The target is a bacterial methionine synthase, or one domain of it: MLELNVLTQSVGELDEEKVLGMLNEFIASNPSEQDAQKVVSACQSGMAIVGDLYEKGEYFVGDLIFAGELLTNAINTLKPVLGNSSSESAGSIVLGTVAGDLHDIGKNIFKSMCEAAGFEVTDLGIDQPATAFVEKVKQLKPDVVGMSGVLTLALEAMKETVDALKEAGLRDSVKIIIGGNPVTKEACVQIGADAFTTNAAEGVKICQEWVK

The starting design is a 93-residue minibinder: SKEKFKDLMNEFLEFLFQVNRSDDPEERRKLARELWKLSKELRKYIREIENLSEEEFFEGMEEIMKEGFGKIGLNYEDYKEELKRRFEKILNQ

In silico complex, binder last:
């Protein structure tokens, strides 16, 4: 069995050569599906390290984008030894940029990192009204609703969306994470969300903890 | 130098624009690697600019960032405070 802690650390350090080398040796050993799932989990756990390094300023936005790509590549490399169970998702997320806001770079980074971490993400797109979130939550019954916004007016739209979910009786069925430039701890409380972040990798970690 | 940093930042923003618009997995993979390389170079130059405060750094780069963000459909002013906080973390490493 390869050393899972070393693999997790190597993913977090974006050491692509070491990660792929370790995975190729693992695959060559004809491992069990159970052991392969542990390896997938170890790779996905590297996201917490990426988030820490980004928060400290050791990583920049380009490192986040590459981390998502590296994790996706690692998981795809493992597919032959995962069998059909490789399609089991970590959980489901409905994601969108709220009404009045057209900014999607941060949302798209978060989406890509969540997908790399094994989440099924339904991306509503930008400028999405509260009713779009409510309809999709009713339809898909996701684990998480993610809302993005860069403009100060986005905070009002986020609150309207949370209120609409409450009105529909859906608020307690989902966890709500908000992100983007204007979010703060205080805004999170006023909006009624469960968490906030301006660090996409940290956001993935929060979602992972919620769906354990 | 300042000019090299400006060139790297402009190139980084152009690639960020391209990756944000790409639906092709192979193109996205290639762009992600280029953005990763550029991020390493940018962090190196930011840390080597020892004689500039955060404010001096942003004042010197403001026109380039406004232009670069505008090219990708963004208003730099919407991101200015976040960028200041981000670079403060980098400079304190």
């Amino acid at each position: 069995m390869l050393e899972l802690n070393v693999l997790t650390q190597s993913v977090g350090e974006l050491d692509e050569e070491k990660v792929l080398g370790m995975l190729n040796e693992f695959i060559a050993s004809n491992p069990s599906e159970q052991d392969a799932q542990k390896v997938v989990s170890a790779c996905q756990s590297g996201m917490a390290i990426v988030g820490d390094l980004y928060e400290k300023g050791e990583y920049f936005v380009g490192d986040l984008i590459f981390a998502g790509e590296l994790l996706t590549n690692a998981i795809n490399t493992l597919k032959p030894v995962l069998g059909n169970s490789s399609s089991e998702s970590a959980g489901s997320i409905v994601l969108g940029t709220v009404a009045g806001d057209l900014h999607d770079i941060g949302k798209n980074i978060f989406k890509s990192m969540c997908e790399a971490a094994g989440f099924e993400v339904t991306d509503l797109g930008i400028d999405q009204p509260a009713t779009a979130f409510v309809e999709k939550v009713k339809q898909l019954k996701p684990d998480v609703v993610g809302m993005s916004g860069v403009l100060t007016l986005a905070l009002e739209a986020m609150k309207e969306t949370v209120d609409a979910l409450k009105e529909a009786g859906l608020r307690d069925s989902v966890k709500i994470i908000i992100g983007g430039n204007p979010v703060t701890k205080e805004a999170c409380v006023q909006i009624g969300a469960d968490a906030f972040t301006t660090n996409a990798a940290e956001g993935v970690k929060i979602c992972q903890e919620w769906v354990k | 130098s300042k000019e090299k940093f400006k060139d790297l930042m402009n190139e980084f923003l152009e690639f960020l624009f391209q990756v944000n618009r790409s639906d092709d997995p192979e193109e996205r993979r290639k762009l992600a690697r280029e953005l990763w390389k550029l991020s390493k170079e940018l962090r190196k130059y930011i840390r080597e600019i020892e004689n500039l405060s955060e404010e001096e750094f942003f004042e010197g780069m403001e026109e380039i960032m406004k232009e670069g963000f505008g090219k990708i459909g963004l208003n730099y002013e919407d991101y200015k405070e976040e960028l200041k906080r981000r670079f403060e973390k980098i400079l304190n490493q």

The site combines a largely nonpolar stretch of the target (Phe60, Val61, Gly62, Ile65 and Phe66), the acidic Asp63 and Glu69, and a neighbouring patch running from His103 to Asn108. The binder's helix 2 lies along the nonpolar stretch, helix 1 reaches from Phe60 to Ile105, and helix 4 meets Tyr54, Phe60 and His103. All structures and binding outcomes here are computational estimates, with no measurement behind them. Each design is built from and compared with the reference, the best design so far, which at first is the starting one. Mutations are always in the binder.

The first design combines Leu16Gln and Ser39Tyr, and its predicted affinity is much lower. In the reference, Leu16 rests on the target's Ile105, while Ser39 sits against Phe60 and Gly62 and hydrogen-bonds to the Gly62 backbone. The mutant cannot be placed reliably on the target, so there are no new contacts to read. A polar group at a nonpolar contact and a large ring in a tight space are both plausible problems, but their effects cannot be separated.

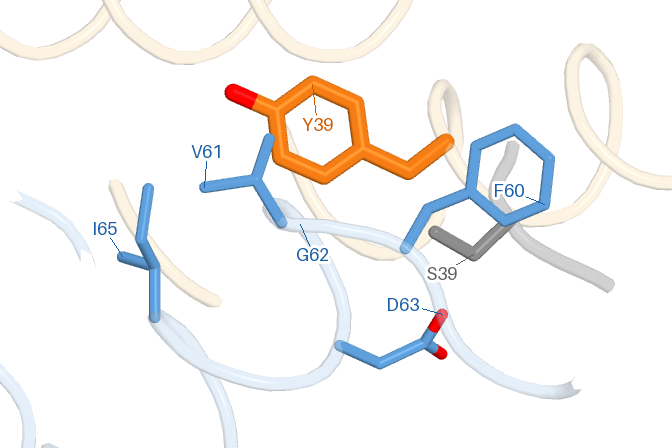
Ser39Tyr near the target's Phe60, Gly62 and Asp63, with the old side chain in gray, the new one in orange and target residues in blue. Throughout, dashed lines are the polar contacts of just the one model drawn; some don't hold up in repeat predictions, and the text doesn't count them.

Phe87Lys, in helix 4, gives a far poorer predicted binder. The phenylalanine lies against the target's Phe60, whereas lysine finds no lasting partner. The binder's Arg47 and Asp78 also lose hydrogen bonds to the target. A charged side chain probably suits this nonpolar spot badly.

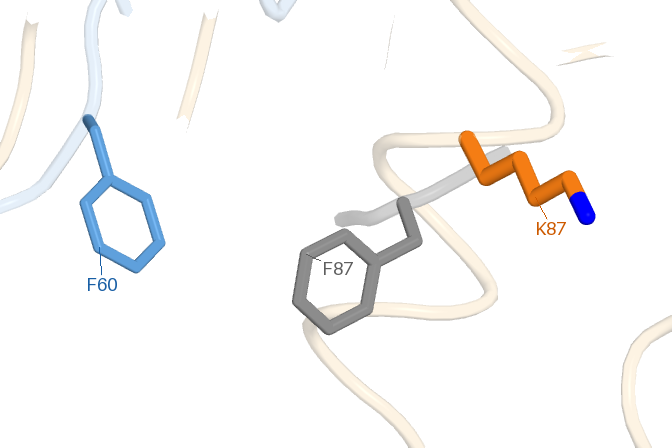
Phe87Lys beside the target's Phe60.

With Tyr79Ile, also in helix 4, the design comes out far behind in the prediction. Tyrosine packs against the target's His103, a contact the shorter isoleucine does not keep, and the binder's Phe12 and Ala32 come away from Phe60 and Ile65. The ring's reach may help hold the binder in position.

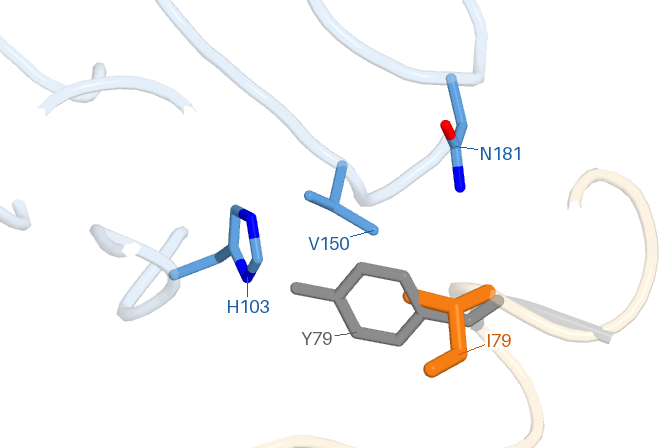
Tyr79Ile with the target's His103, Val150 and Asn181.

Phe87Ile leaves predicted affinity about unchanged. Like lysine, isoleucine gives up the contact with the target's Phe60. Here the binder shifts, bringing its Lys6 onto Tyr54, Gly57 and Phe60 while Phe12 and Leu16 lose contacts. Losing the ring therefore cannot alone explain the lysine result: nonpolar character may matter more at position 87, or the new pose may compensate. The reference keeps Phe87.

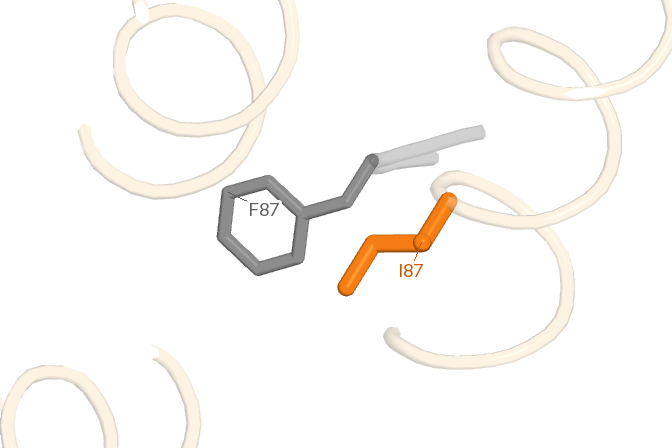
Phe87Ile, with the old binder laid onto the new pose and no target residue near enough to draw.

Predicted affinity is much lower with Leu74Gln, in a loop of the binder. Leucine only grazes the target's Ile105, and glutamine only grazes Leu102. Yet the pose moves, and the binder's Asn20, Ala32 and Arg47 all lose contacts. So faint a direct contact hardly explains this; leucine may instead support the binder's own fold.

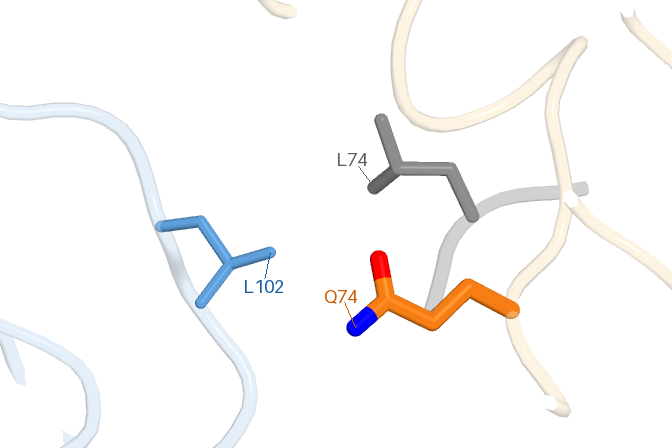
Leu74Gln near the target's Leu102, with the old binder laid onto the new pose.

The pair Asn20Leu and Asp78Phe makes a poorer predicted binder. Asn20, in helix 1, hydrogen-bonds to the target's Asp104 and Asn108, while leucine can only pack, against Ile105 and Asn108. In helix 4, the backbone hydrogen bond from Asp78 to the target's Asn181 gives way to phenylalanine packing on His103, Val150 and Leu151. The added nonpolar contact seems not to repay the lost hydrogen bonds, though either mutation could be responsible.

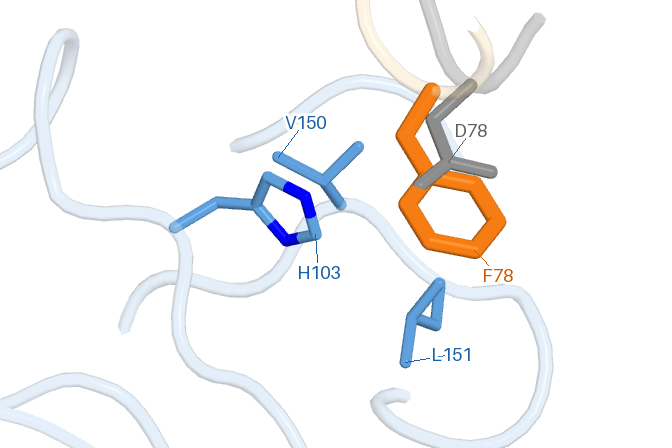
Asp78Phe with the target's His103, Val150 and Leu151.

Phe17His, in helix 1, comes out ahead in the prediction. Neither side chain touches the target consistently. Elsewhere, the binder's Arg86 gains a hydrogen bond to the Tyr59 backbone and loses one to Tyr54, and Phe12 and Arg47 each lose a contact. These changes do not explain the improvement. This design becomes the reference, and His17 is carried forward.

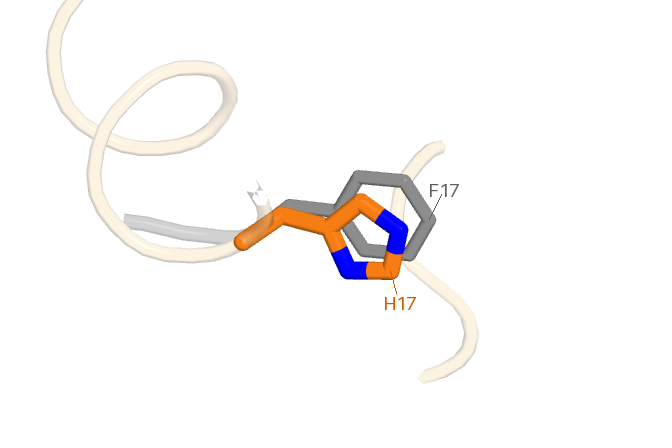
Phe17His, with no target residue close enough to be drawn.

Ile46Tyr, in helix 2, is level with the reference in the prediction. Isoleucine has no regular contact with the target, while the longer tyrosine reaches Phe60. The binder also shifts, so that its Lys6, Met9 and Asn10 engage Phe60 and Val61 as Phe12 and Leu16 lose contacts. Gains and losses appear to cancel, and the mutation is not kept.

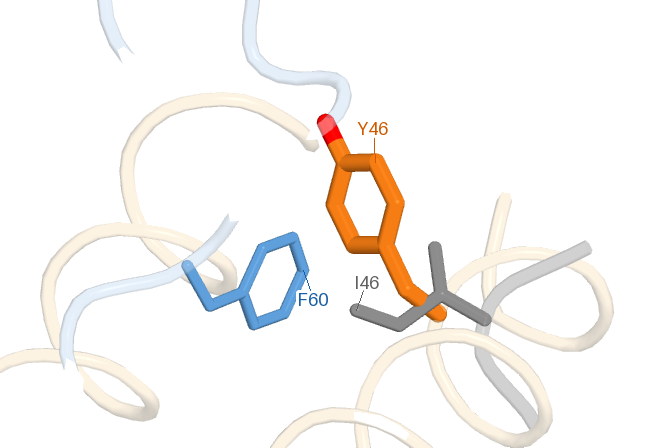
Ile46Tyr next to the target's Phe60.

For Arg86Gln, in helix 4, predicted affinity is higher. Glutamine preserves the arginine's hydrogen bonds to the backbone of the target's Tyr54 and Tyr59, still packs on Tyr54, and now touches Phe60 as well. The binder's Phe12 also returns to Phe60. Backbone hydrogen bonds need no charged partner, so a shorter, neutral amide may do the same job while fitting better beside the aromatic rings. Gln86 joins His17 in the new reference.

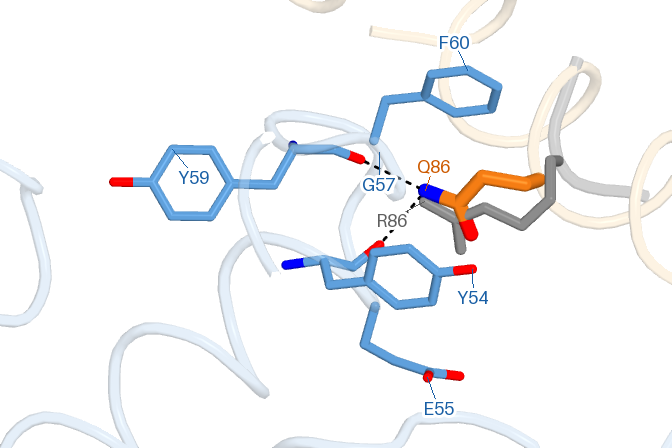
Arg86Gln among the target's Tyr54, Tyr59 and Phe60.

Lys80His, in the same helix, falls behind in the prediction. Neither residue holds a contact with the target. Nearby, the binder's Leu83 leaves Phe60, Glu82 loses a backbone hydrogen bond to Asn181, and Gln86 changes how it bonds to Tyr54. The effect looks indirect, perhaps because histidine favors a helix less than lysine does.

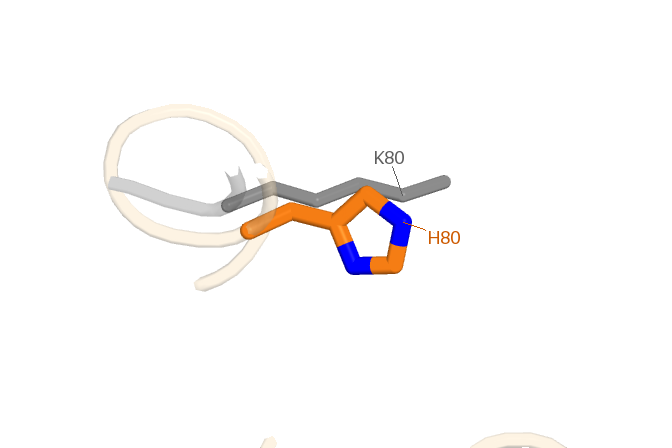
Lys80His, with no target residue within drawing distance.

Arg29Leu, in helix 2, yields a poorer predicted binder. The arginine just brushes the target's Glu69, whereas leucine packs against Phe66, Glu69, Leu70 and Asn73. At the same time, the binder's Phe12 loses Phe60, and Asn20 loses Asp104 and Ile105. Extra packing at one edge may come at the expense of helix 1, and removing a positive charge near Glu69 may also cost something.

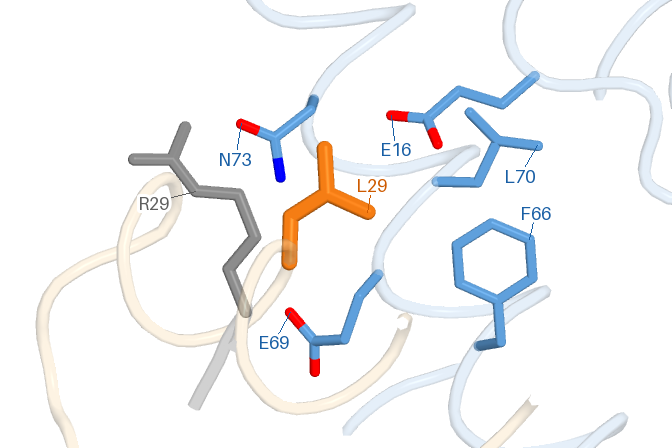
Arg29Leu with the target's Phe66, Glu69, Leu70 and Asn73.

When Ala32His and Arg85His are made together, predicted affinity is much lower. Ala32, in helix 2, fits against the target's Ile65 and Glu69, and histidine retains only Ile65. Position 85, in helix 4, has only marginal contact before and after. The binder's Asn20 loses its hydrogen bonds to Asp104 and Asn108, and Phe12 leaves Phe60. Crowding at position 32 is a reasonable guess, although Arg85His may contribute.

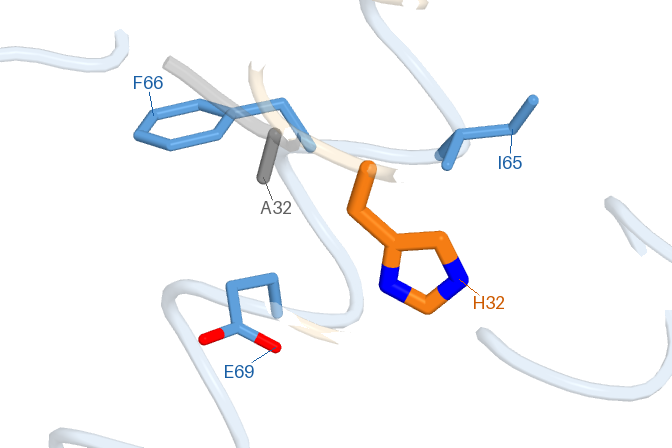
Ala32His facing the target's Ile65, Phe66 and Glu69.

Ala32Pro also comes out far behind in the prediction. Proline keeps the alanine's contacts with the target's Ile65 and Glu69, but the binder's Phe12 loses Phe60 and Gly62, and Asn20 loses its bond to Asp104. Proline lacks the backbone hydrogen that a helix needs and may distort helix 2. Both substitutions are consistent with a position that prefers a small, helix-favoring residue.

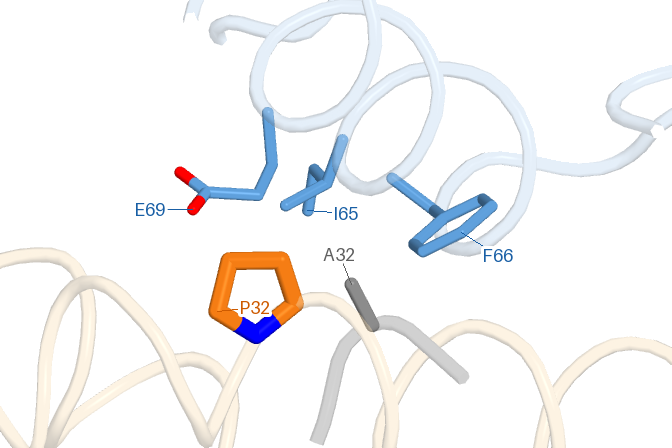
Ala32Pro facing the target's Ile65, Phe66 and Glu69.

Phe12Gln, in helix 1, is a much poorer predicted binder. Phenylalanine covers the target's Phe60, Val61 and Gly62, and glutamine holds none of them. The binder slides into a pose that uses its Lys6, Met9 and Asn10, while Leu16 and Asn20 part from Ile105. A polar amide seems unable to replace a ring on this nonpolar surface.

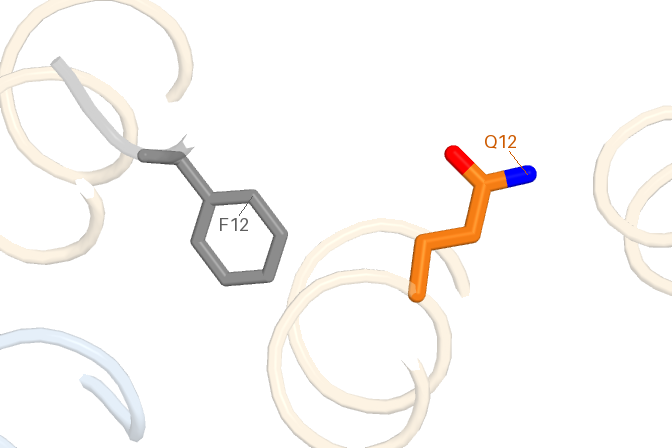
Phe12Gln, with the old binder laid onto the new pose and no target residue close enough to show.

With Val19Trp and Trp36His together, predicted affinity is higher. Val19, in helix 1, makes no lasting contact, but tryptophan reaches the target's Ile65, Asn108, Ile109 and Ser112 and hydrogen-bonds to Glu69. In helix 2, His36 keeps the old tryptophan's packing on Leu14 and Phe66, and hydrogen-bonds to Asp63 where its predecessor packed against it. The newly covered surface at position 19 is an appealing explanation, but neither mutation is tested alone. Both are carried forward.

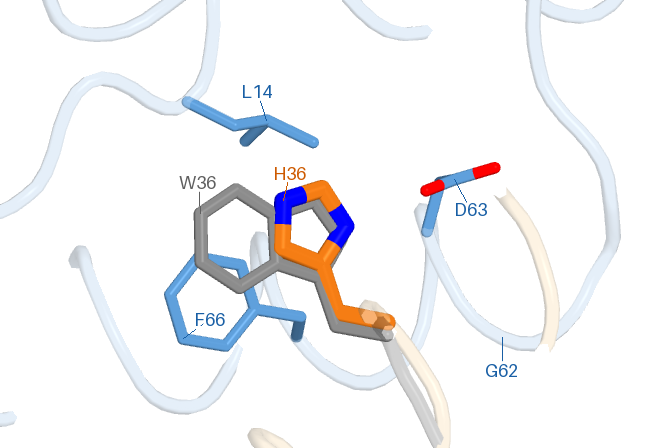
Trp36His with the target's Leu14, Asp63 and Phe66.

That design is the best overall. It carries Phe17His, Val19Trp, Trp36His and Arg86Gln, has a confidently modelled interface, and is a far better predicted binder than the starting design.

Its sequence is: SKEKFKDLMNEFLEFLHQWNRSDDPEERRKLARELHKLSKELRKYIREIENLSEEEFFEGMEEIMKEGFGKIGLNYEDYKEELKRQFEKILNQ

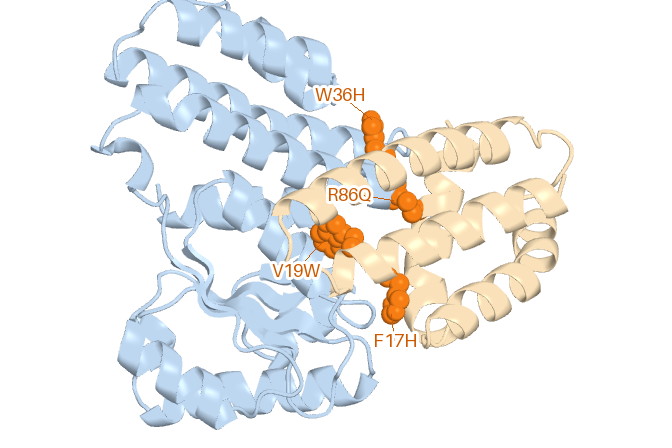
The whole final complex, with the target in pale blue, the binder in pale orange and the side chains that differ from the start as orange spheres.

For this target, the predictions favor a nonpolar cover over Phe60 and its neighbours, with a ring at binder position 12 and a nonpolar residue at 87. They also favor tyrosine at 79 against the target's His103, leucine in the loop at 74, and neutral glutamine at 86 to bond with the backbone of Tyr54 and Tyr59. Histidine is preferred to phenylalanine at 17, for reasons the contacts leave open.

Where helix 2 lies close to the target, the favored designs keep small residues, Ala32 and Ser39. They also keep Leu16 on the target's Ile105 and Asn20 bonded to Asp104 and Asn108, though the evidence at 16, 20 and 39 comes from paired mutations. Likewise, tryptophan at 19, reaching toward Ile65 and Ile109, and histidine at 36, beside Asp63, are favored as a pair.

The predictions argue against glutamine at 12 or 74, lysine at 87, histidine at 80, and proline or, less certainly, bulk at 32. Added packing, as at 29 or 46, brings no predicted gain when helix 1 loses its established contacts in exchange.